Researcher: Which surface of the target does this nanobody cover?

Modeller: A patch on cofilin from Gigasporaceae, where a helical face meets a loop and its flanking strands. The structures and binding outcomes here are model predictions, not measurements.

Researcher: The target sequence is MYKYILYKFSDDKTHFIIDKAVETTASDENDGTNYKKSYEKFYAEITIKKVPYFAVYDFDYEKLGEGHRKKIIFISWIPANADILNKFLSAASKQILVTKLDVSFQIQGIEAKDIVFETVLDKVRKLK

The starting nanobody, numbered sequentially rather than by an antibody scheme, is EVQLVESGGGLVQAGGSLRLSCVASGITLNDGLLAWYRQPPGNERDWVATIAGDKTGYADSVKGRFTVSRDNAKNTLYLQMNSLEPEDTATYYCWDWVNGIWGQGTLVTVSS

Modelled complex:
């Protein structure tokens, strides 16, 4: 079971490849304190990337009044300072990856603040 | 059976022009993500141009000289190559991101 998987473009820009796959640990699922801590490890890793990355993340959260919930989310990291080819390909191709992975919830990050834990949590909690 | 077939390659003098075609069969190319790549002799395959809907993108080395276009009625992707230079010598391939298929390639040789 994976907590998250990172994807990037192949060097020739023809397809997506798996860059990293991180297995779920028992501490990832124990409580709300661990939920944020686990996410912040991922956040720190992806937000330093200078080229586009894509992730499927198994997001654990507490839904107020309802308890623990899980949501598979798709995060696209398309940093503002990436080159024009990478930005064009990212915009044109990300739906191919989303469709193949069958993930309905998407968040895009251009700057680190776009995908901080609290921003993701707020968006996920608004889902019915 | 799904295929992409390139044509229009050949020998041309520097400064000349060629138009490459990539005809799809077994699938419809409509508003997908389509691209041209090239592989110079003894080198890796390089990106040349991409078309997605109304938008196009080009490698710096070909910008202003090459134009990618699509004719959905003919199920064909085109690459118009002008002001050809010897460094444009390569086998040219079309690529369909949506279906994950390559054409077989068409050789372009530009002589000085």
């Amino acid at each position: 079971m994976y907590k998250y998987i990172l994807y990037k473009f192949s060097d020739d820009k023809t397809h997506f490849i798996i860059d990293k796959a991180v297995e779920t640990t028992a501490s990832d699922e124990n409580d709300g304190t661990n939920y944020k801590k686990s996410y912040e490890k991922f956040y720190a890793e992806i937000t330093i990337k200078k080229v586009p990355y894509f992730a499927v993340y198994d997001f654990d959260y507490e839904k107020l009044g309802e308890g623990h919930r899980k949501k598979i989310i798709f995060i696209s990291w398309i940093p503002a300072n990436a080159d024009i080819l990478n930005k064009f390909l990212s915009a044109a191709s990300k739906q191919i990856l989303v469709t193949k992975l069958d993930v309905s919830f998407q968040i895009q990050g251009i700057e680190a603040k776009d995908i901080v834990f609290e921003t993701v949590l707020d968006k996920v909690r608004k889902l019915k | 059976e799904v295929q992409l077939v390139e044509s229009g390659g050949g020998l041309v003098q520097a400064g000349g022009s060629l138009r490459l075609s990539c005809v799809a069969s077994g699938i419809t190319l409509n508003d997908g993500l389509l691209a041209w790549y090239r592989q110079p002799p003894g080198n890796e395959r390089d990106w040349v141009a991409t078309i997605a809907g109304d938008k196009t993108g080009y490698a710096d080395s070909v910008k202003g000289r090459f134009t990618v276009s699509r004719d959905n009625a003919k199920n064909t992707l085109y690459l118009q190559m002008n002001s050809l230079e010897p460094e444009d010598t390569a086998t040219y391939y079309c690529w369909d991101w949506v279906n994950g298929i390559w054409g077989q390639g068409t050789l372009v040789t530009v002589s000085s």

Each variant is made from the best design so far, the reference. The binder's Leu33, in CDR1, rests on target Ala92 and Ser93. Briefly: arginine in place of Leu33, and binding?

Modeller: The swap is predicted to impair it. No reliable pose emerges; a long, charged side chain probably suits this compact helical spot poorly.

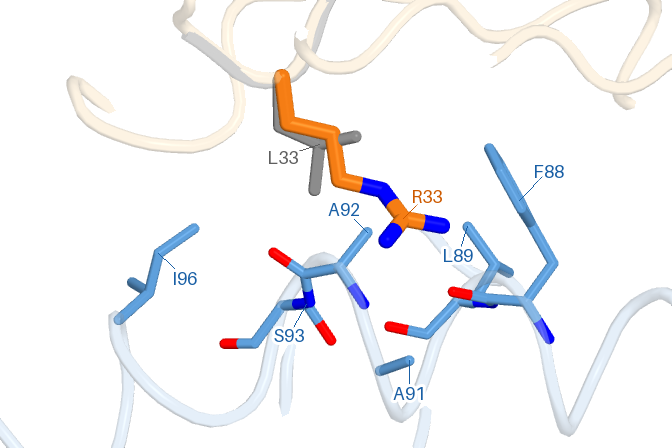
Arginine in place of Leu33, overlaid on the earlier pose near target Ala92 and Ser93, with the old side chain gray, the new orange and the target blue. Each close-up shows one of several predicted models, with close polar atoms joined by dashes; the description keeps to bonds found in a majority of the models.

Researcher: In CDR2, Thr56 and Gly57 only graze target Phe88. With aspartate in place of Thr56 and leucine in place of Gly57, does binding go down?

Modeller: No, predicted binding rises sharply, and this becomes the reference. Asp56 still only grazes Phe88, while Leu57 lies against target Ile84, Leu85 and Phe88. Covering that hydrophobic patch probably explains the gain, though the swaps come together.

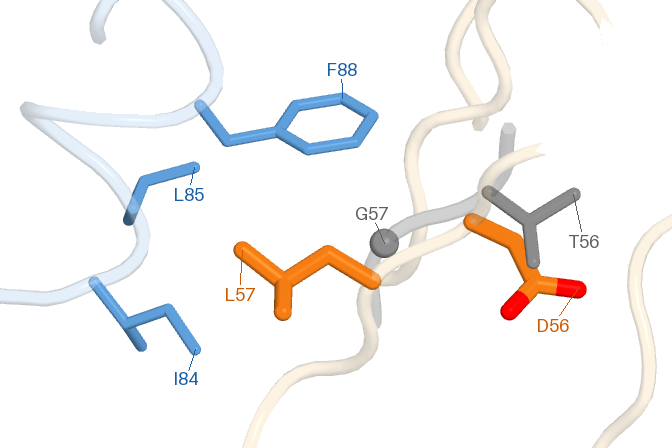
Aspartate in place of Thr56 and leucine in place of Gly57, beside target Ile84, Leu85 and Phe88.

Researcher: Gly100, in CDR3, has no steady target contact. Were the binder to carry leucine in place of Gly100, how would it fare?

Modeller: It is predicted to beat the reference, and replaces it. Leu100 merely brushes target Thr14, His15 and Lys100, and binder Trp97 loses contact with target Ile96, so the contacts don't readily explain the gain.

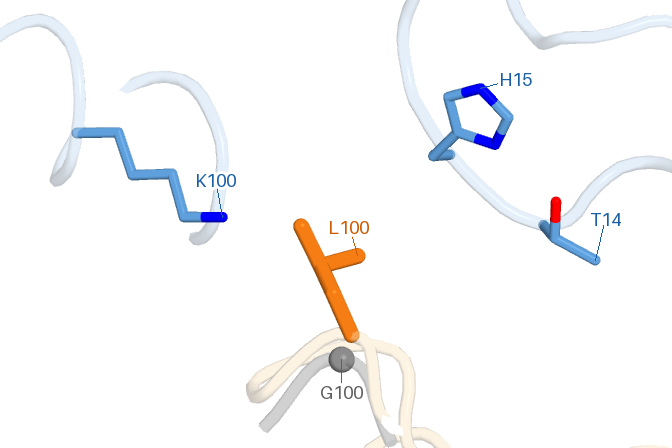
Leucine in place of Gly100, near target Thr14, His15 and Lys100.

Researcher: In CDR2, Thr50 leans on target Phe88, which Asp56 grazes. Is a variant with aspartate in place of Thr50 and asparagine in place of Asp56 predicted to bind more strongly?

Modeller: No, it appears to bind far more weakly, with no dependable pose. Burying a charge at position 50 beside hydrophobic residues may be costly, but either swap could contribute.

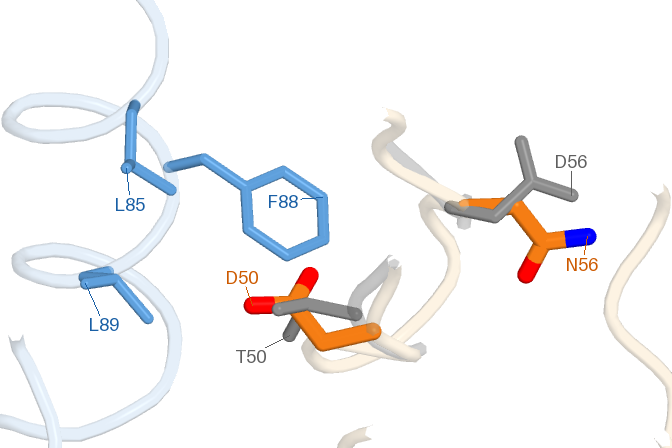
Aspartate in place of Thr50 and asparagine in place of Asp56, overlaid on the earlier pose by target Leu85, Phe88 and Leu89.

Researcher: CDR3's Trp97 contacts target Phe9, Lys13 through Phe16, Leu89 and Ser93, and hydrogen-bonds to the Lys13 backbone. Would binding be better or worse with phenylalanine in place of Trp97?

Modeller: Much worse, by prediction, and the pose becomes uncertain. Phenylalanine is smaller and lacks the ring NH, so this reference may depend on tryptophan's bulk or its hydrogen bond.

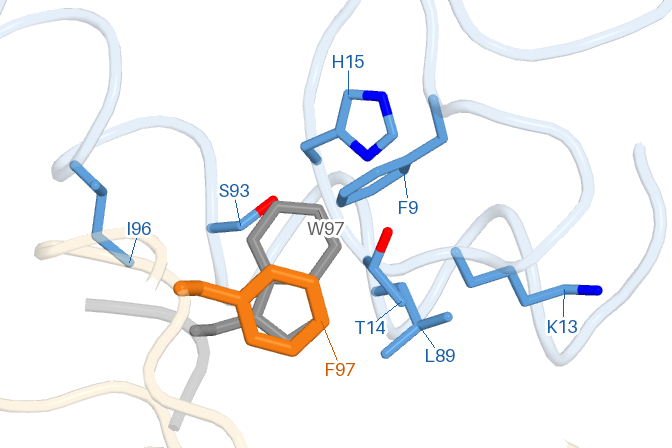
Phenylalanine in place of Trp97, with target Phe9, Lys13, Thr14, His15 and Ser93.

Researcher: Leu57 covers target Ile84, Leu85 and Phe88, and Trp97 sits against the target's loop. Do phenylalanine in place of Leu57 and tyrosine in place of Trp97 make a weaker binder?

Modeller: Yes, a far weaker one in the model, without a settled pose. Both residues stay largely hydrophobic, so shape may be the problem at either site.

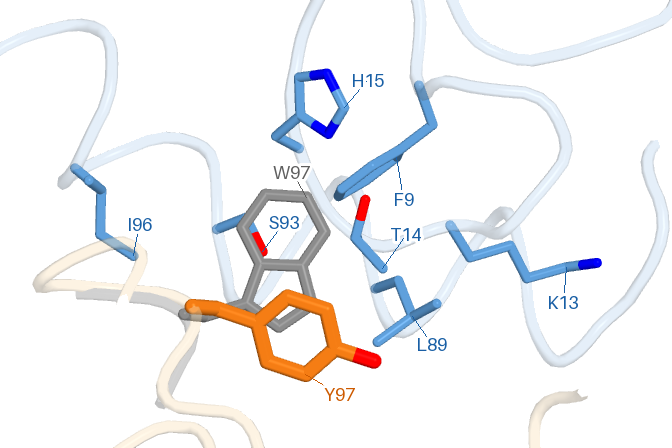
Tyrosine in place of Trp97, with target Phe9, Lys13, Thr14, His15 and Ser93.

Researcher: CDR3's Val98 touches target Ile96. Briefly: leucine in place of Val98, plus valine in place of Leu57 on the Phe88 patch?

Modeller: That greatly impairs predicted binding and leaves no trustworthy pose. Valine may fall short of the patch, or Leu98 may fit poorly.

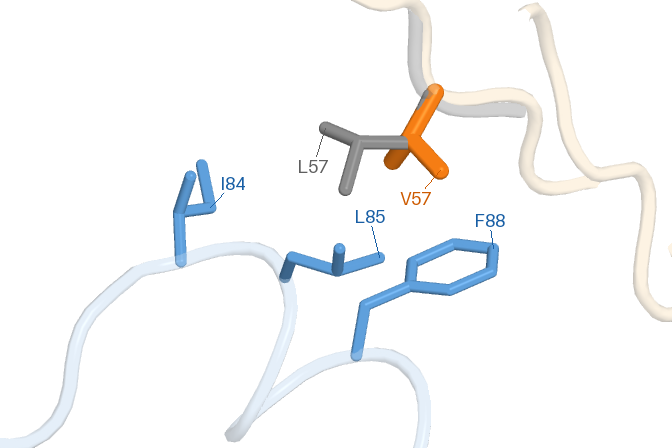
Valine in place of Leu57, overlaid on the earlier pose by target Ile84, Leu85 and Phe88.

Researcher: At those same contacts, with tyrosine in place of Leu57 and glutamate in place of Val98, does binding go down?

Modeller: Yes, predicted binding drops steeply, and the placement is unreliable. Tyrosine may crowd the patch, and glutamate would bring a charge near target Ile96.

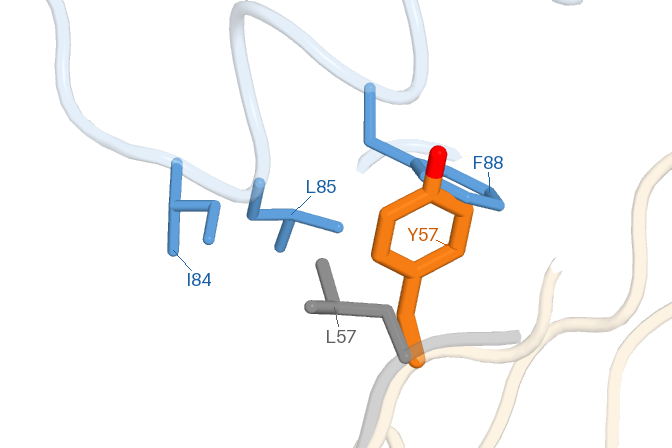
Tyrosine in place of Leu57, overlaid on the earlier pose by target Ile84, Leu85 and Phe88.

Researcher: CDR2's Lys55 lies against target Phe88, as Leu57 does. How would the binder fare with tyrosine in place of Lys55 and phenylalanine in place of Leu57?

Modeller: Likely far worse than the reference; the model finds no convincing pose. The added rings may overcrowd Phe88, though neither swap is isolated.

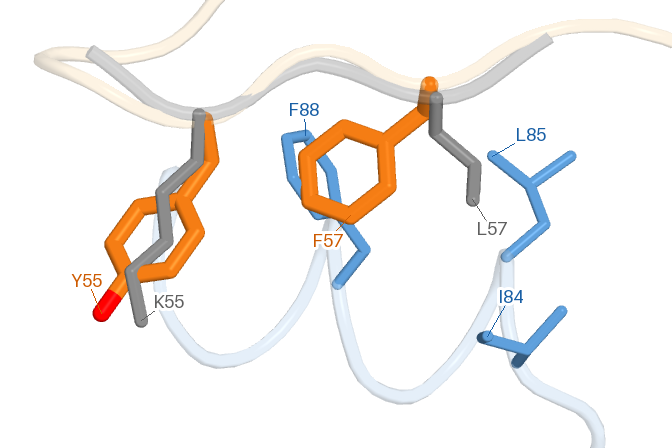
Tyrosine in place of Lys55 and phenylalanine in place of Leu57, overlaid on the earlier pose by target Ile84, Leu85 and Phe88.

Researcher: Asp56 grazes target Phe88, and Leu100 brushes target Thr14, His15 and Lys100. Is a variant with tyrosine in place of Asp56 and tryptophan in place of Leu100 predicted to bind more strongly?

Modeller: No, it appears much weaker and has no firm pose. Such light contacts don't explain that, though large rings might disturb the binder's loops.

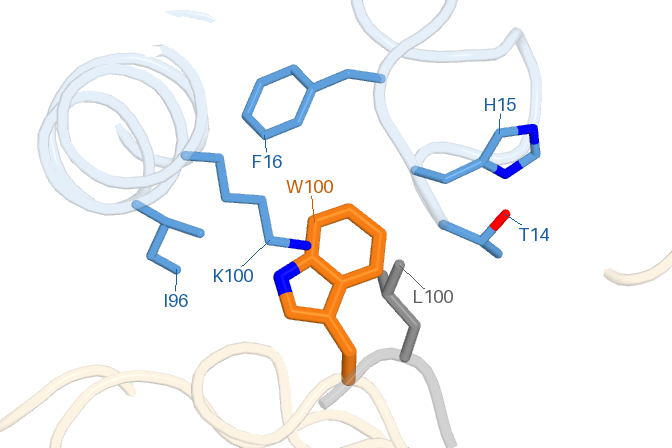
Tryptophan in place of Leu100, near target Thr14, His15, Phe16, Ile96 and Lys100.

Researcher: CDR2's Ala52 rests on target Phe88, which Asp56 skims. Better or worse with glutamine in place of Ala52 and tryptophan in place of Asp56?

Modeller: Worse, the prediction suggests. Gln52 now meets target Ala92 and hydrogen-bonds to its backbone, Trp56 still only skims Phe88, and binder Leu33 loses target Leu89. The new bond may not repay the lost hydrophobic packing.

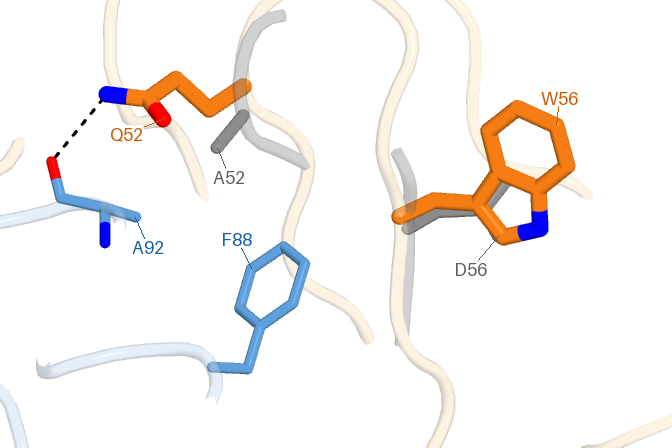
Glutamine in place of Ala52 and tryptophan in place of Asp56, by target Phe88 and Ala92.

Researcher: Back at the Phe88 patch, which Asp56 skims and Leu57 covers, do glycine in place of Asp56 and glutamine in place of Leu57 weaken binding?

Modeller: Yes, predicted binding is far weaker, with no credible pose. A polar amide probably covers the patch poorly, and glycine may loosen CDR2.

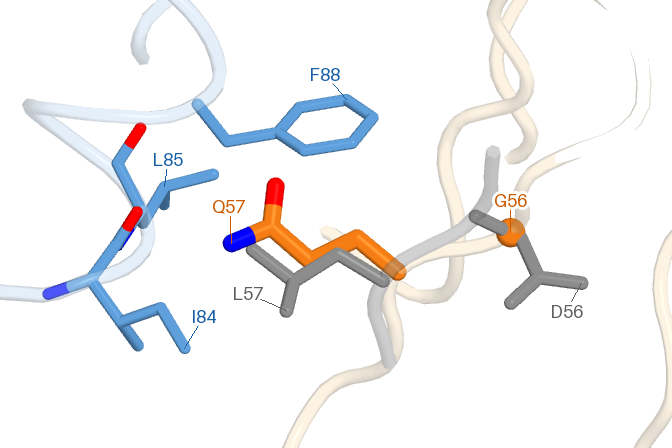
Glycine in place of Asp56 and glutamine in place of Leu57, overlaid on the earlier pose by target Ile84, Leu85 and Phe88.

Researcher: Briefly: isoleucine in place of Leu57 on that patch, and arginine in place of Trp97 against the target's loop?

Modeller: Predicted binding suffers badly, and the pose is unresolved. Arginine trades a broad ring for a flexible, charged chain near target Phe9 and Phe16, which could suffice, so isoleucine's effect is unclear.

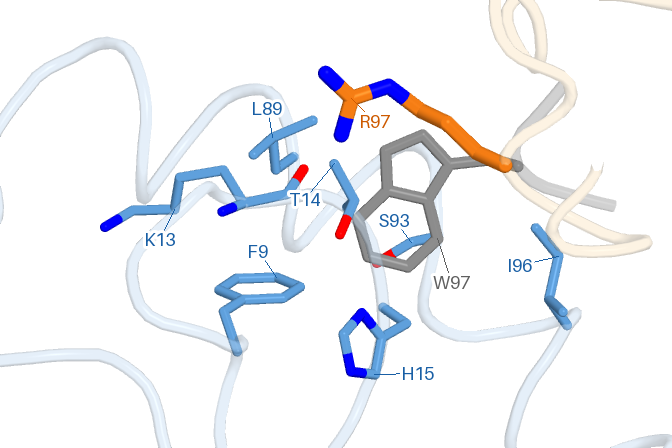
Arginine in place of Trp97, overlaid on the earlier pose by target Phe9, Lys13, Thr14 and His15.

Researcher: Thr50 touches target Phe88, and Val98 touches target Ile96. With tyrosine in place of Thr50 and asparagine in place of Val98, does binding go down?

Modeller: No, it is predicted to go up, making this the reference. Tyr50 lies against target Leu85, Phe88 and Leu89 and hydrogen-bonds to the Lys13 backbone, while binder Tyr37 loses its bond there. Asn98 keeps the Ile96 contact. Tyrosine bridging helix and loop is a plausible cause, but it isn't tested alone.

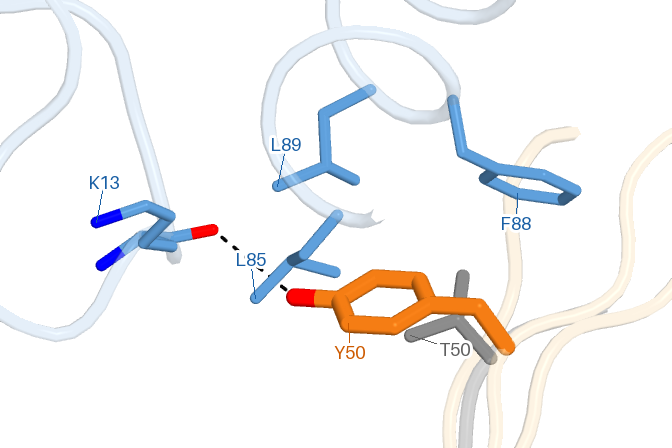
Tyrosine in place of Thr50, with target Lys13, Leu85, Phe88 and Leu89.

Researcher: CDR1's Asn30 has no steady contact; Trp97 touches target Phe9, Thr14 through Phe16 and Ser93, and bonds to the Lys13 backbone. How would glycine in place of Asn30 and phenylalanine in place of Trp97 fare?

Modeller: Likely on par with the reference, which stays. Gly30 has no steady contact either. Phe97 loses the hydrogen bond but keeps the packing and adds target Ile96. This swap was very costly earlier; perhaps Tyr50's hold on Lys13 now compensates, though Asn98 and Gly30 also differ.

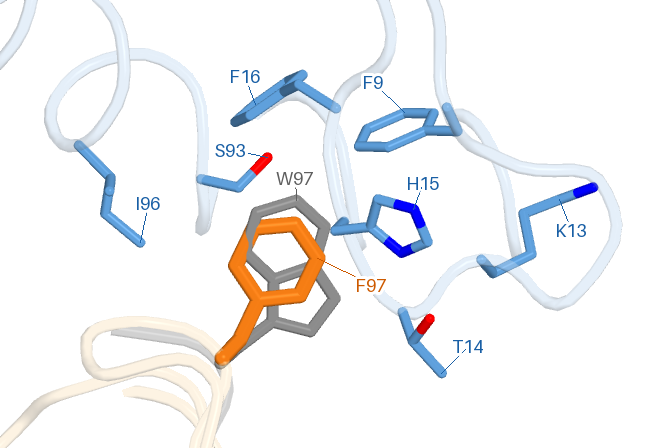
Phenylalanine in place of Trp97, with target Phe9, Lys13, His15, Phe16 and Ile96.

Researcher: Leu33 contacts target Leu89, Ala92 and Ser93. Is the variant with proline in place of Leu33 predicted to bind more strongly?

Modeller: No, it appears weaker. Pro33 keeps Ala92 and Ser93 but loses Leu89, probably because it lacks leucine's reach.

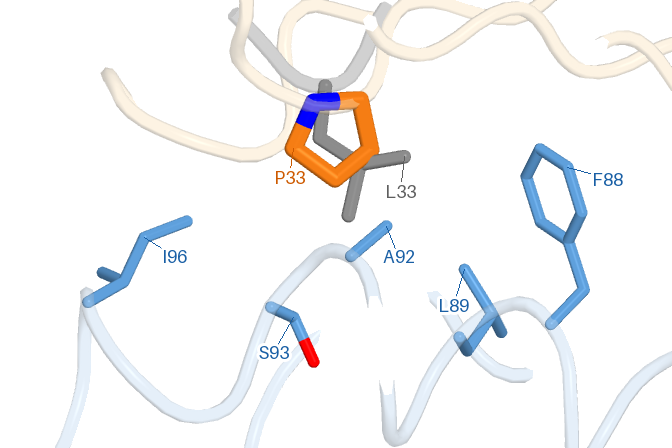
Proline in place of Leu33, near target Leu89, Ala92 and Ser93.

Researcher: Which design is best overall?

Modeller: The one carrying Tyr50, Asp56, Leu57, Asn98 and Leu100, predicted to bind far better than the start, with a confidently modelled interface. Its sequence is EVQLVESGGGLVQAGGSLRLSCVASGITLNDGLLAWYRQPPGNERDWVAYIAGDKDLYADSVKGRFTVSRDNAKNTLYLQMNSLEPEDTATYYCWDWNNLIWGQGTLVTVSS

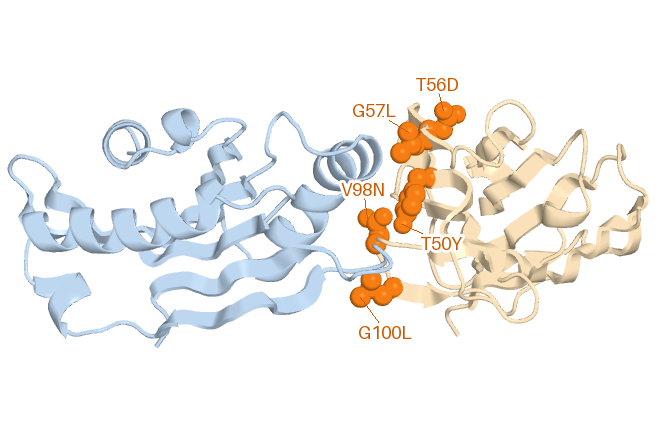
The final complex, with the target pale blue, the binder pale orange and side chains differing from the start as orange spheres.

Researcher: What does this target want from a binder?

Modeller: The predictions favor hydrophobic cover for its helical face: binder Leu57 over Ile84, Leu85 and Phe88, and Leu33 against Leu89, Ala92 and Ser93, supported by binder Trp47, Ala52 and Lys55. They favor tyrosine at binder position 50, linking that face to the Lys13 backbone, and an aromatic at 97, with tryptophan the safer choice. Binder Tyr37, Trp95 and Trp102 hold the target's loop around Thr14.

They disfavor arginine or proline at binder position 33. Charge at 50 or 97, extra bulk at 52 and any replacement of Leu57 also look risky, although that evidence comes only from paired swaps.